Client: What surface does the binder cover on this target, peptide O-xylosyltransferase from Alphaproteobacteria?

Target sequence: MTMRIAYLVLAHRAPADLVALLAKLKAHGETYLHVDRDAQGFEGHWEELARCATLPARRHSVSWGGFSVVEATLELIETALAKGSADYLMLLSGACLPVADLTGLNDRLADERGEYIDMMPEAEALALDRKSRLAFYRFYSKSLPRLSLGAVNRLSRHFWMRPDFEAEFGEPHFGSMWWCLSRPCLDWAMRFRATRPQYDKRFRHSETPDESYFQTLVSLSPFAHKVRESLTYVDWDKGGSHPRILSRQDLPRIAASGQYFARKFDWDHDRDLVRSLLDAH

Starting binder, 64 residues: MRRYNPSDDDDFLFFLIFFFLFFYLYGDDDDIEAALDLYKYYSQYDNPYGRLARFFYDLLRRRR

Here is the predicted structure of the unmutated complex.
């Protein structure tokens, strides 16, 4: 049985490099692209991008780390579920590259039939105080002064505690946003959010909701027992808020992971590396 | 929301006023929905902060 894949790509820059990635993905499955509404430099590229991917009807202005990332992701999911026929949907950024044979991915999905999403161990989530992200309001805006926004968030944390998340929704879960989820799981998730709009309302003002929104949905679903390790390699060695730019020295570790994509790559950092990865896989 | 004791008047008063001004001037519709929940909660208390919260609640409702 062949599993069909839809690649959902979130992007905000580098349209020429993006075309190369999309052309590769289109050779292996349905391909959908959301470009941040505020992205610059895309003039003259839209026709070429549209030849390589399906663009959703609506573009969101994305505040990275805010709920608008989830909104852009949901737009891609809804477009792919409505217009396509894929059995699995994989969430990628424009800085992801294939690091293994993508036809092997179809075989793995057919064999395992898992839900590939990073789930941080509970002890680690506790040590990092991840549940506090859901206990307090967090506001995001591109139009507001950063200092004033910081003050609002600090005052909110001090004076405005939200109702208990677990009492309403159960145990929250946390991890990297770069998942690969089955169509039945995502169909369930879309129905869940439609019947419980309070779920989206809760995450709209939560810290970094993209790192818990889908983890928690999958954990609430009938698919929770099928959770497997994510198929996308990300390196956070320095503990910063941004993943490292990957280099040739990372390739052995990436290969040892058994994963199919890796991020973050930068074409300007090493064009020969990026080209070789796209050509090889 | 958990019950809050406003015995620390200066900090709590600053919070109510600053939050109102921030959302009145800069809040989008979703932000204002969250702020309305806050001021509605505090407006239930029979004290000067509850009356102020009611006043801010009413102003935020008309703004949107």
């Amino acid at each position: 049985m062949t599993m069909r894949i839809a690649y959902l790509v979130l992007a905000h820059r580098a349209p020429a490099d993006l075309v190369a990635l999309l052309a590769k993905l289109k050779a292996h499955g349905e391909t959908y692209l959301h470009v941040d509404r505020d992205a610059q430099g895309f003039e003259g590229h839209w026709e070429e991008l549209a030849r390589c991917a399906t663009l959703p009807a609506r573009r969101h202005s994305v505040s990275w780390g805010g709920f608008s990332v989830v909104e852009a992701t949901l737009e891609l999911i809804e477009t792919a579920l409505a217009k396509g026929s894929a059995d699995y949907l994989m969430l990628l950024s424009g800085a992801c590259l294939p690091v293994a044979d993508l036809t092997g991915l179809n075989d793995r999905l057919a064999d395992e039939r898992g839900e590939y999403i990073d789930m941080m161990p509970e002890a680690e989530a506790l040590a990092l105080d991840r549940k506090s992200r859901l206990a307090f309001y967090r506001f995001y805006s591109k139009s507001l002064p950063r200092l004033s926004l910081g003050a609002v968030n600090r005052l909110s944390r001090h004076f405005w505690m939200r109702p208990d998340f677990e009492a309403e929704f159960g145990e929250p879960h946390f991890g990297s946003m770069w998942w690969c989820l089955s169509r039945p799981c995502l169909d369930w998730a879309m129905r869940f959010r439609a019947t419980r709009p309070q779920y989206d309302k809760r995450f709209r003002h939560s810290e970094t909701p993209d790192e818990s929104y889908f983890q928690t949905l999958v954990s609430l679903s009938p698919f929770a027992h099928k959770v497997r390790e994510s198929l996308t390699y990300v390196d956070w060695d320095k503990g910063g808020s941004h993943p490292r730019i990957l280099s040739r020295q990372d390739l052995p570790r990436i290969a040892a992971s058994g994963q199919y994509f890796a991020r973050k790559f930068d074409w300007d950092h090493d064009r020969d590396l990026v080209r070789s990865l796209l050509d090889a896989h | 929301m958990r019950r809050y004791n406003p015995s620390d008047d200066d900090d709590f008063l600053f919070f109510l006023i600053f939050f109102f001004l921030f959302f009145y001037l800069y809040g989008d519709d979703d932000d204002i929905e969250a702020a309305l929940d806050l001021y509605k909660y505090y407006s239930q208390y029979d004290n000067p902060y509850g009356r102020l919260a009611r006043f801010f609640y009413d102003l935020l409702r008309r703004r949107r």

Consultant: It covers a largely hydrophobic patch. The binder's first helix lies along a target helix bearing Val152 and Leu155, while its second reaches Phe139, Trp160 and a basic edge at Lys201 and Arg204. All structures and binding outcomes here are predictions, with no affinity measurements behind them.

Client: What does F18D do in the first helix?

Consultant: It is expected to reduce affinity. The binder's Phe18 rests against the target's Ala151, Val152 and Leu155, and with aspartate no reliable pose emerges. A charge probably suits that nonpolar surface poorly. The starting design remains the baseline.

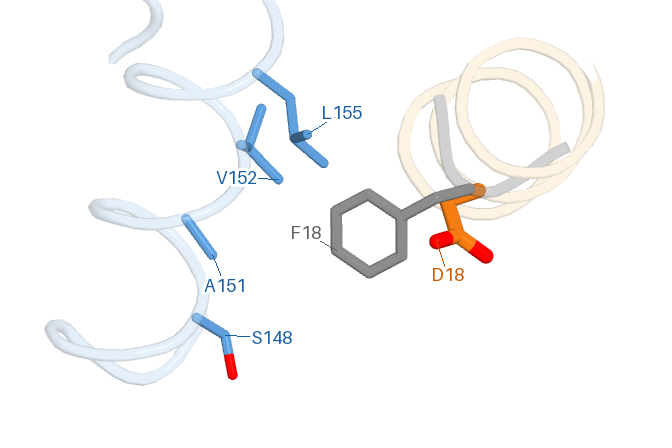
F18D beside target Ala151, Val152 and Leu155, with the old side chain gray, the new one orange and target residues blue. Only one of the repeated predictions is pictured each time, with dashes for its possible hydrogen bonds; a bond that most other predictions lack is treated as absent in the text.

Client: And L38F, in the second helix?

Consultant: This mutation is predicted to be advantageous and enters the baseline. Both side chains touch the target's Trp160, but an aromatic ring may fit the indole better. Elsewhere, contacts shift along the first helix, and binder Asp31 gains a hydrogen bond to target Ser141.

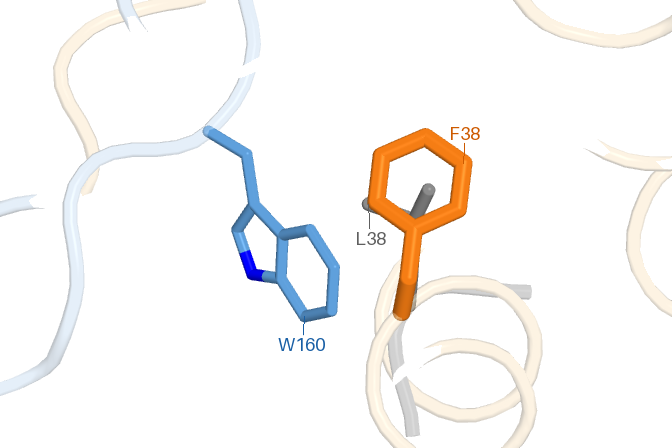
L38F next to target Trp160.

Client: How about R3E with D28K, both in loops?

Consultant: The pair is predicted to be damaging, so the baseline stands. Binder position 3 loses its contact with target Met161, and Lys28 only grazes target Ser141, to which Asp28 hydrogen-bonds. Either charge reversal could be responsible.

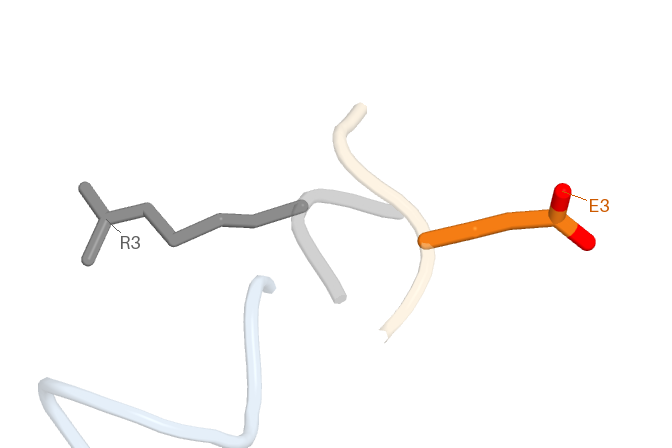
R3E, with the old binder laid onto the new pose and no target residue near enough to draw.

Client: What happens with F23G?

Consultant: Expect it to reduce affinity; the baseline keeps Phe23. That first-helix ring spans the target's Phe139, Leu144 and Val152, whereas glycine makes no lasting contact. It likely leaves a cavity and loosens the helix, and the neighbouring Phe22 loses some packing too.

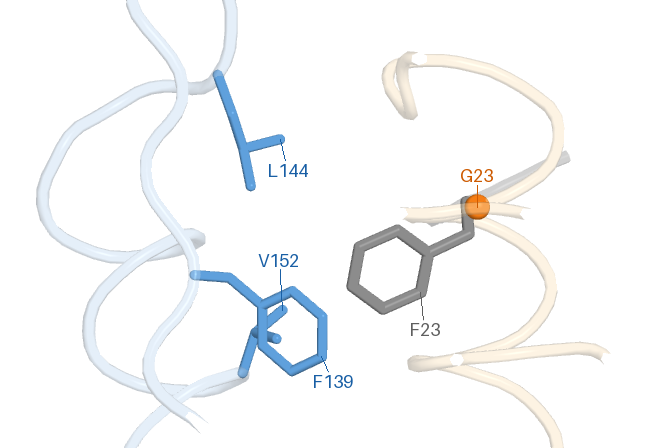
F23G with target Phe139, Leu144 and Val152.

Client: What about D30E in the second helix?

Consultant: It is predicted to be tolerated, without displacing the baseline. Either acid lies against target Arg204 and forms a salt bridge with it, so the extra length seems to matter little.

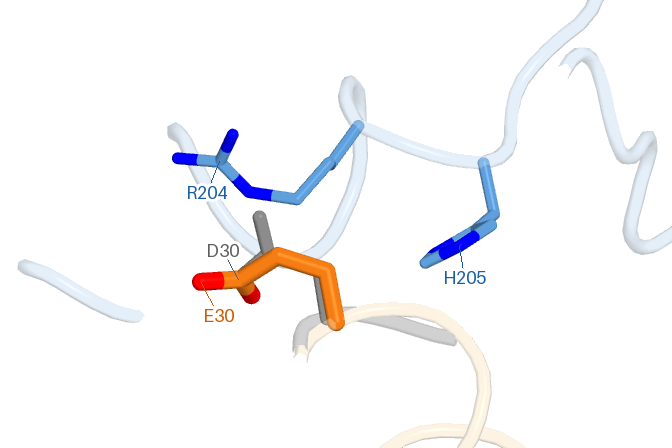
D30E near target Arg204 and His205.

Client: How does F22L fare?

Consultant: This candidate is expected to enhance affinity and becomes the baseline. In the first helix, Phe22 touches the target's Leu144, Pro145, Ser148, Leu149 and Val152; leucine keeps Pro145, Ser148 and Val152. Binder Glu33 also loses its salt bridge to target Lys201. Lost contacts don't explain a gain, though a smaller hydrophobic side chain may sit more comfortably.

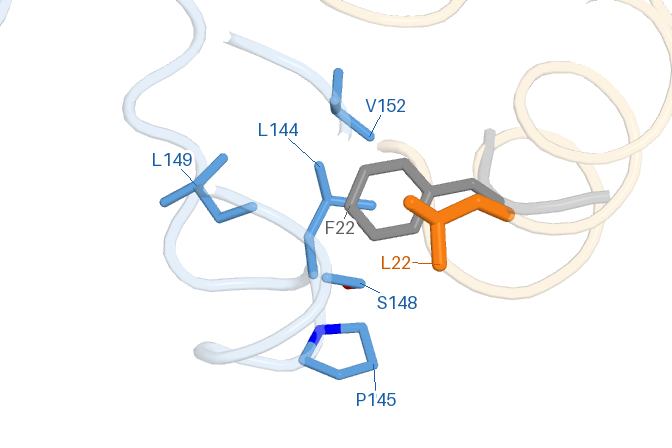
F22L among target Leu144, Pro145, Ser148, Leu149 and Val152.

Client: Suppose F15L and D31F come together?

Consultant: They are predicted to be severely damaging, and neither is kept. In the baseline, binder Phe15 covers target Leu155, Ser156 and Phe159, while Asp31 touches Phe139 and hydrogen-bonds to Ser141 and His205. The candidate has no dependable pose. Leucine offers less surface and phenylalanine cannot make those bonds, but their effects can't be separated.

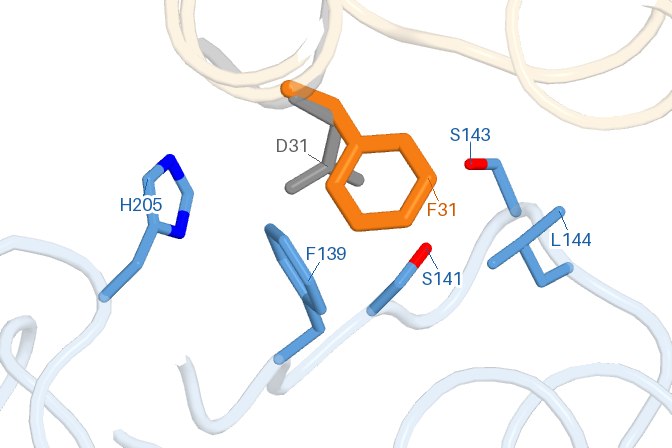
D31F with target Phe139, Ser141 and His205.

Client: And L22M with D30E?

Consultant: Predicted affinity is essentially unchanged, as is the baseline. Binder Met22 holds the target's Ser148 and Val152 but lets go of Pro145. Glu30 still touches target Arg204, now without the salt bridge, yet it also escapes the like charge of target Glu71. These shifts may offset each other.

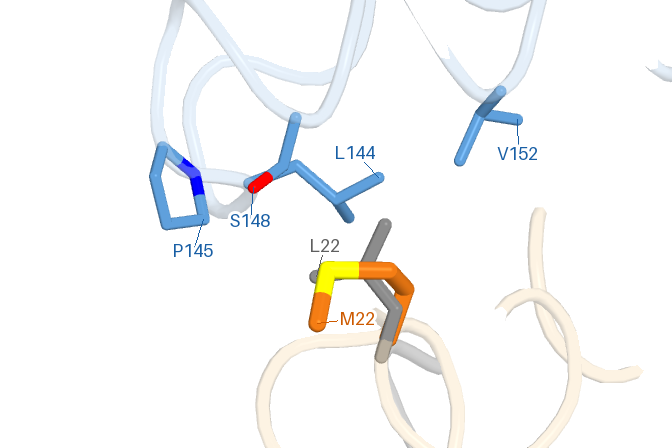
L22M beside target Pro145, Ser148 and Val152.

Client: What does R2H do in the N-terminal loop?

Consultant: It is predicted to be tolerated, and the baseline stays. Arginine and histidine alike only brush target Met161, so little seems at stake, although binder Arg3 slips off target Pro163.

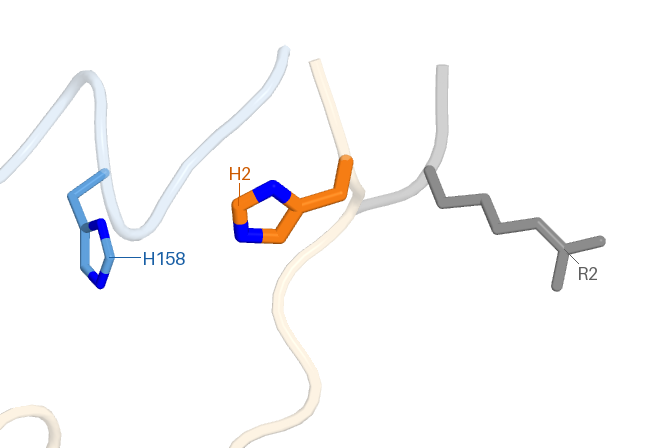
R2H near target His158, with the old binder laid onto the new pose.

Client: What of F18Y, L22H, F23I and Y26F, all in the first helix?

Consultant: Together they are expected to reduce affinity sharply, so none carries forward. The original residues cover the target from Phe139 and Leu144 to Leu155, with binder Tyr26 also making a backbone hydrogen bond involving target Ser143. No convincing pose survives. Polar groups at 18 and 22 and reshaping at 23 could disturb the packing, but no single cause is isolated.

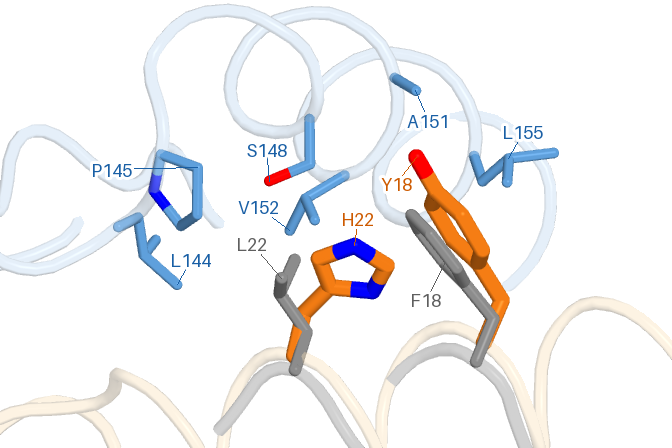
L22H and F18Y with target Pro145, Ser148, Ala151, Val152 and Leu155.

Client: And L22E, A34L, A35Q and F38I?

Consultant: The prediction is that this set is highly damaging, leaving the baseline in place. The model cannot place the binder with confidence. Glu22 brings charge to where leucine meets target Pro145 and Val152, and Leu34 may crowd where alanine fits against Tyr137, Phe139 and His205. Ile38 removes the ring on target Trp160, which Ala35 scarcely reaches. Any of these might contribute.

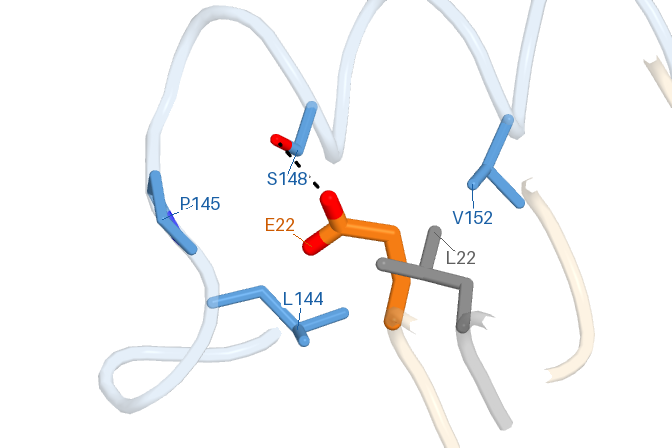
L22E facing target Pro145, Ser148 and Val152.

Client: How do M1R, F19V, D31E and P48I fare?

Consultant: The combination is predicted to be advantageous, and all four join the baseline. Binder Val19 keeps target Trp160 but gives up Phe139 and Val152, while binder Phe15 and Phe23 now reach Trp160, perhaps using the freed room. Glu31 retains target Phe139 and Ser141, trading a hydrogen bond with His205 for one with Ser143. Arg1 and the third helix's Ile48 make no stable target contact here. The credit belongs to the group.

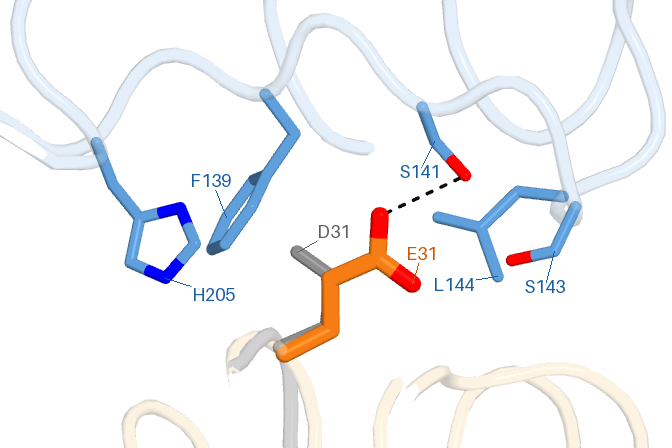
D31E with target Phe139, Ser141, Ser143 and His205.

Client: What does R2H do on this baseline?

Consultant: Again it is predicted to be tolerated, and it isn't adopted. Binder Arg2 has no persistent target contact, and histidine merely skims target Met161.

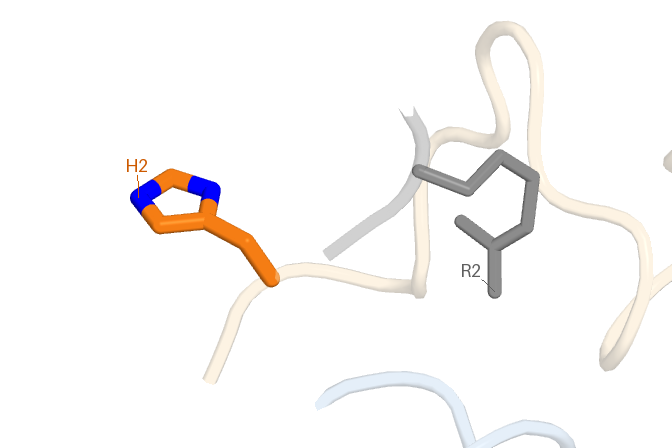
R2H, with the old binder laid onto the new pose and no target residue within drawing range.

Client: What about L16M with L22V?

Consultant: The pair is expected to enhance affinity and forms the new baseline. Binder position 16, in the first helix, doesn't engage the target before or after. Val22 keeps the target's Leu144 and Ser148 while releasing Pro145 and Val152. A compact side chain may again help, but the contacts don't establish that, and Met16 could contribute.

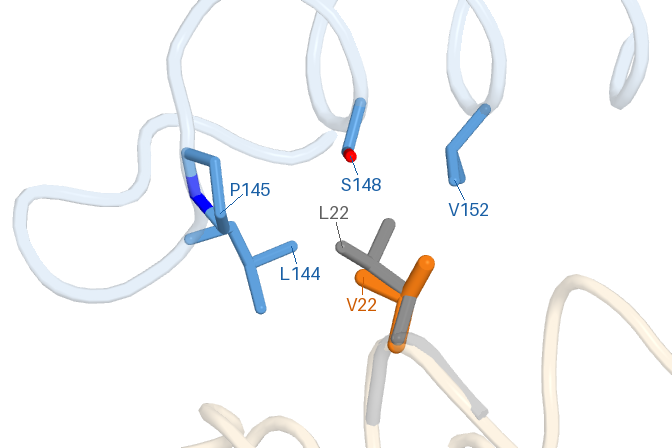
L22V with target Leu144, Pro145, Ser148 and Val152.

Client: And D28E, in the loop after the first helix?

Consultant: No real change in affinity is predicted, so the baseline holds. Glutamate settles against target Ser143, which aspartate hardly reaches, and binder Asp30 gains packing against target His205, apparently to little benefit.

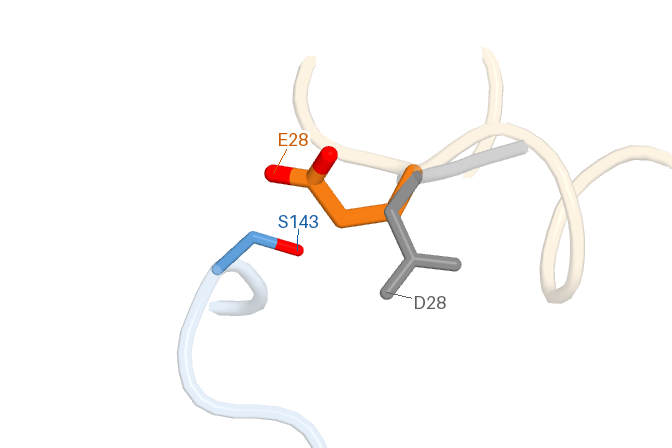
D28E beside target Ser143.

Client: Which design comes out best overall?

Consultant: The one carrying M1R, L16M, F19V, F22V, D31E, L38F and P48I. It is predicted to bind far better than the start, with a confidently modelled interface.

Its sequence: RRRYNPSDDDDFLFFMIFVFLVFYLYGDDDEIEAALDFYKYYSQYDNIYGRLARFFYDLLRRRR

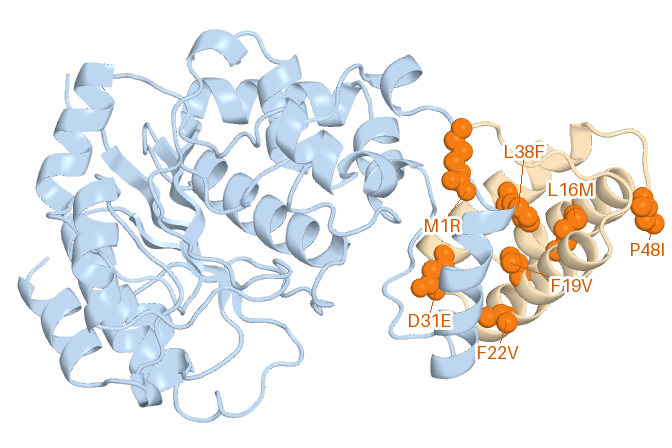
The whole final complex, with the target pale blue, the binder pale orange and side chains that differ from the start as orange spheres.

Client: So what does this target want from a binder?

Consultant: The predictions favor a hydrophobic first-helix face, with phenylalanines at binder positions 15, 18 and 23 covering target Phe139, Leu144, Val152, Leu155, Phe159 and Trp160, and Tyr26 against Leu144 and Pro145. Between them, a smaller aliphatic residue suits 22, and perhaps 19, where valine appears only alongside other mutations.

In the second helix, they favor phenylalanine at 38 against target Trp160. The best design also keeps a small Ala34, hydrogen-bonds Glu31 to target Ser141 and Ser143, and presents acids at 30, 33 and 37 to target Arg204 and Lys201. Conservative swaps at binder positions 2, 28 and 30 matter little.

The clearest things to avoid are aspartate at 18 and glycine at 23. On the weaker evidence of combined mutations, the predictions also disfavor polar or charged residues at 22, shrinking 15, an aromatic at 31, bulk at 34, and reversing the charges at 3 and 28.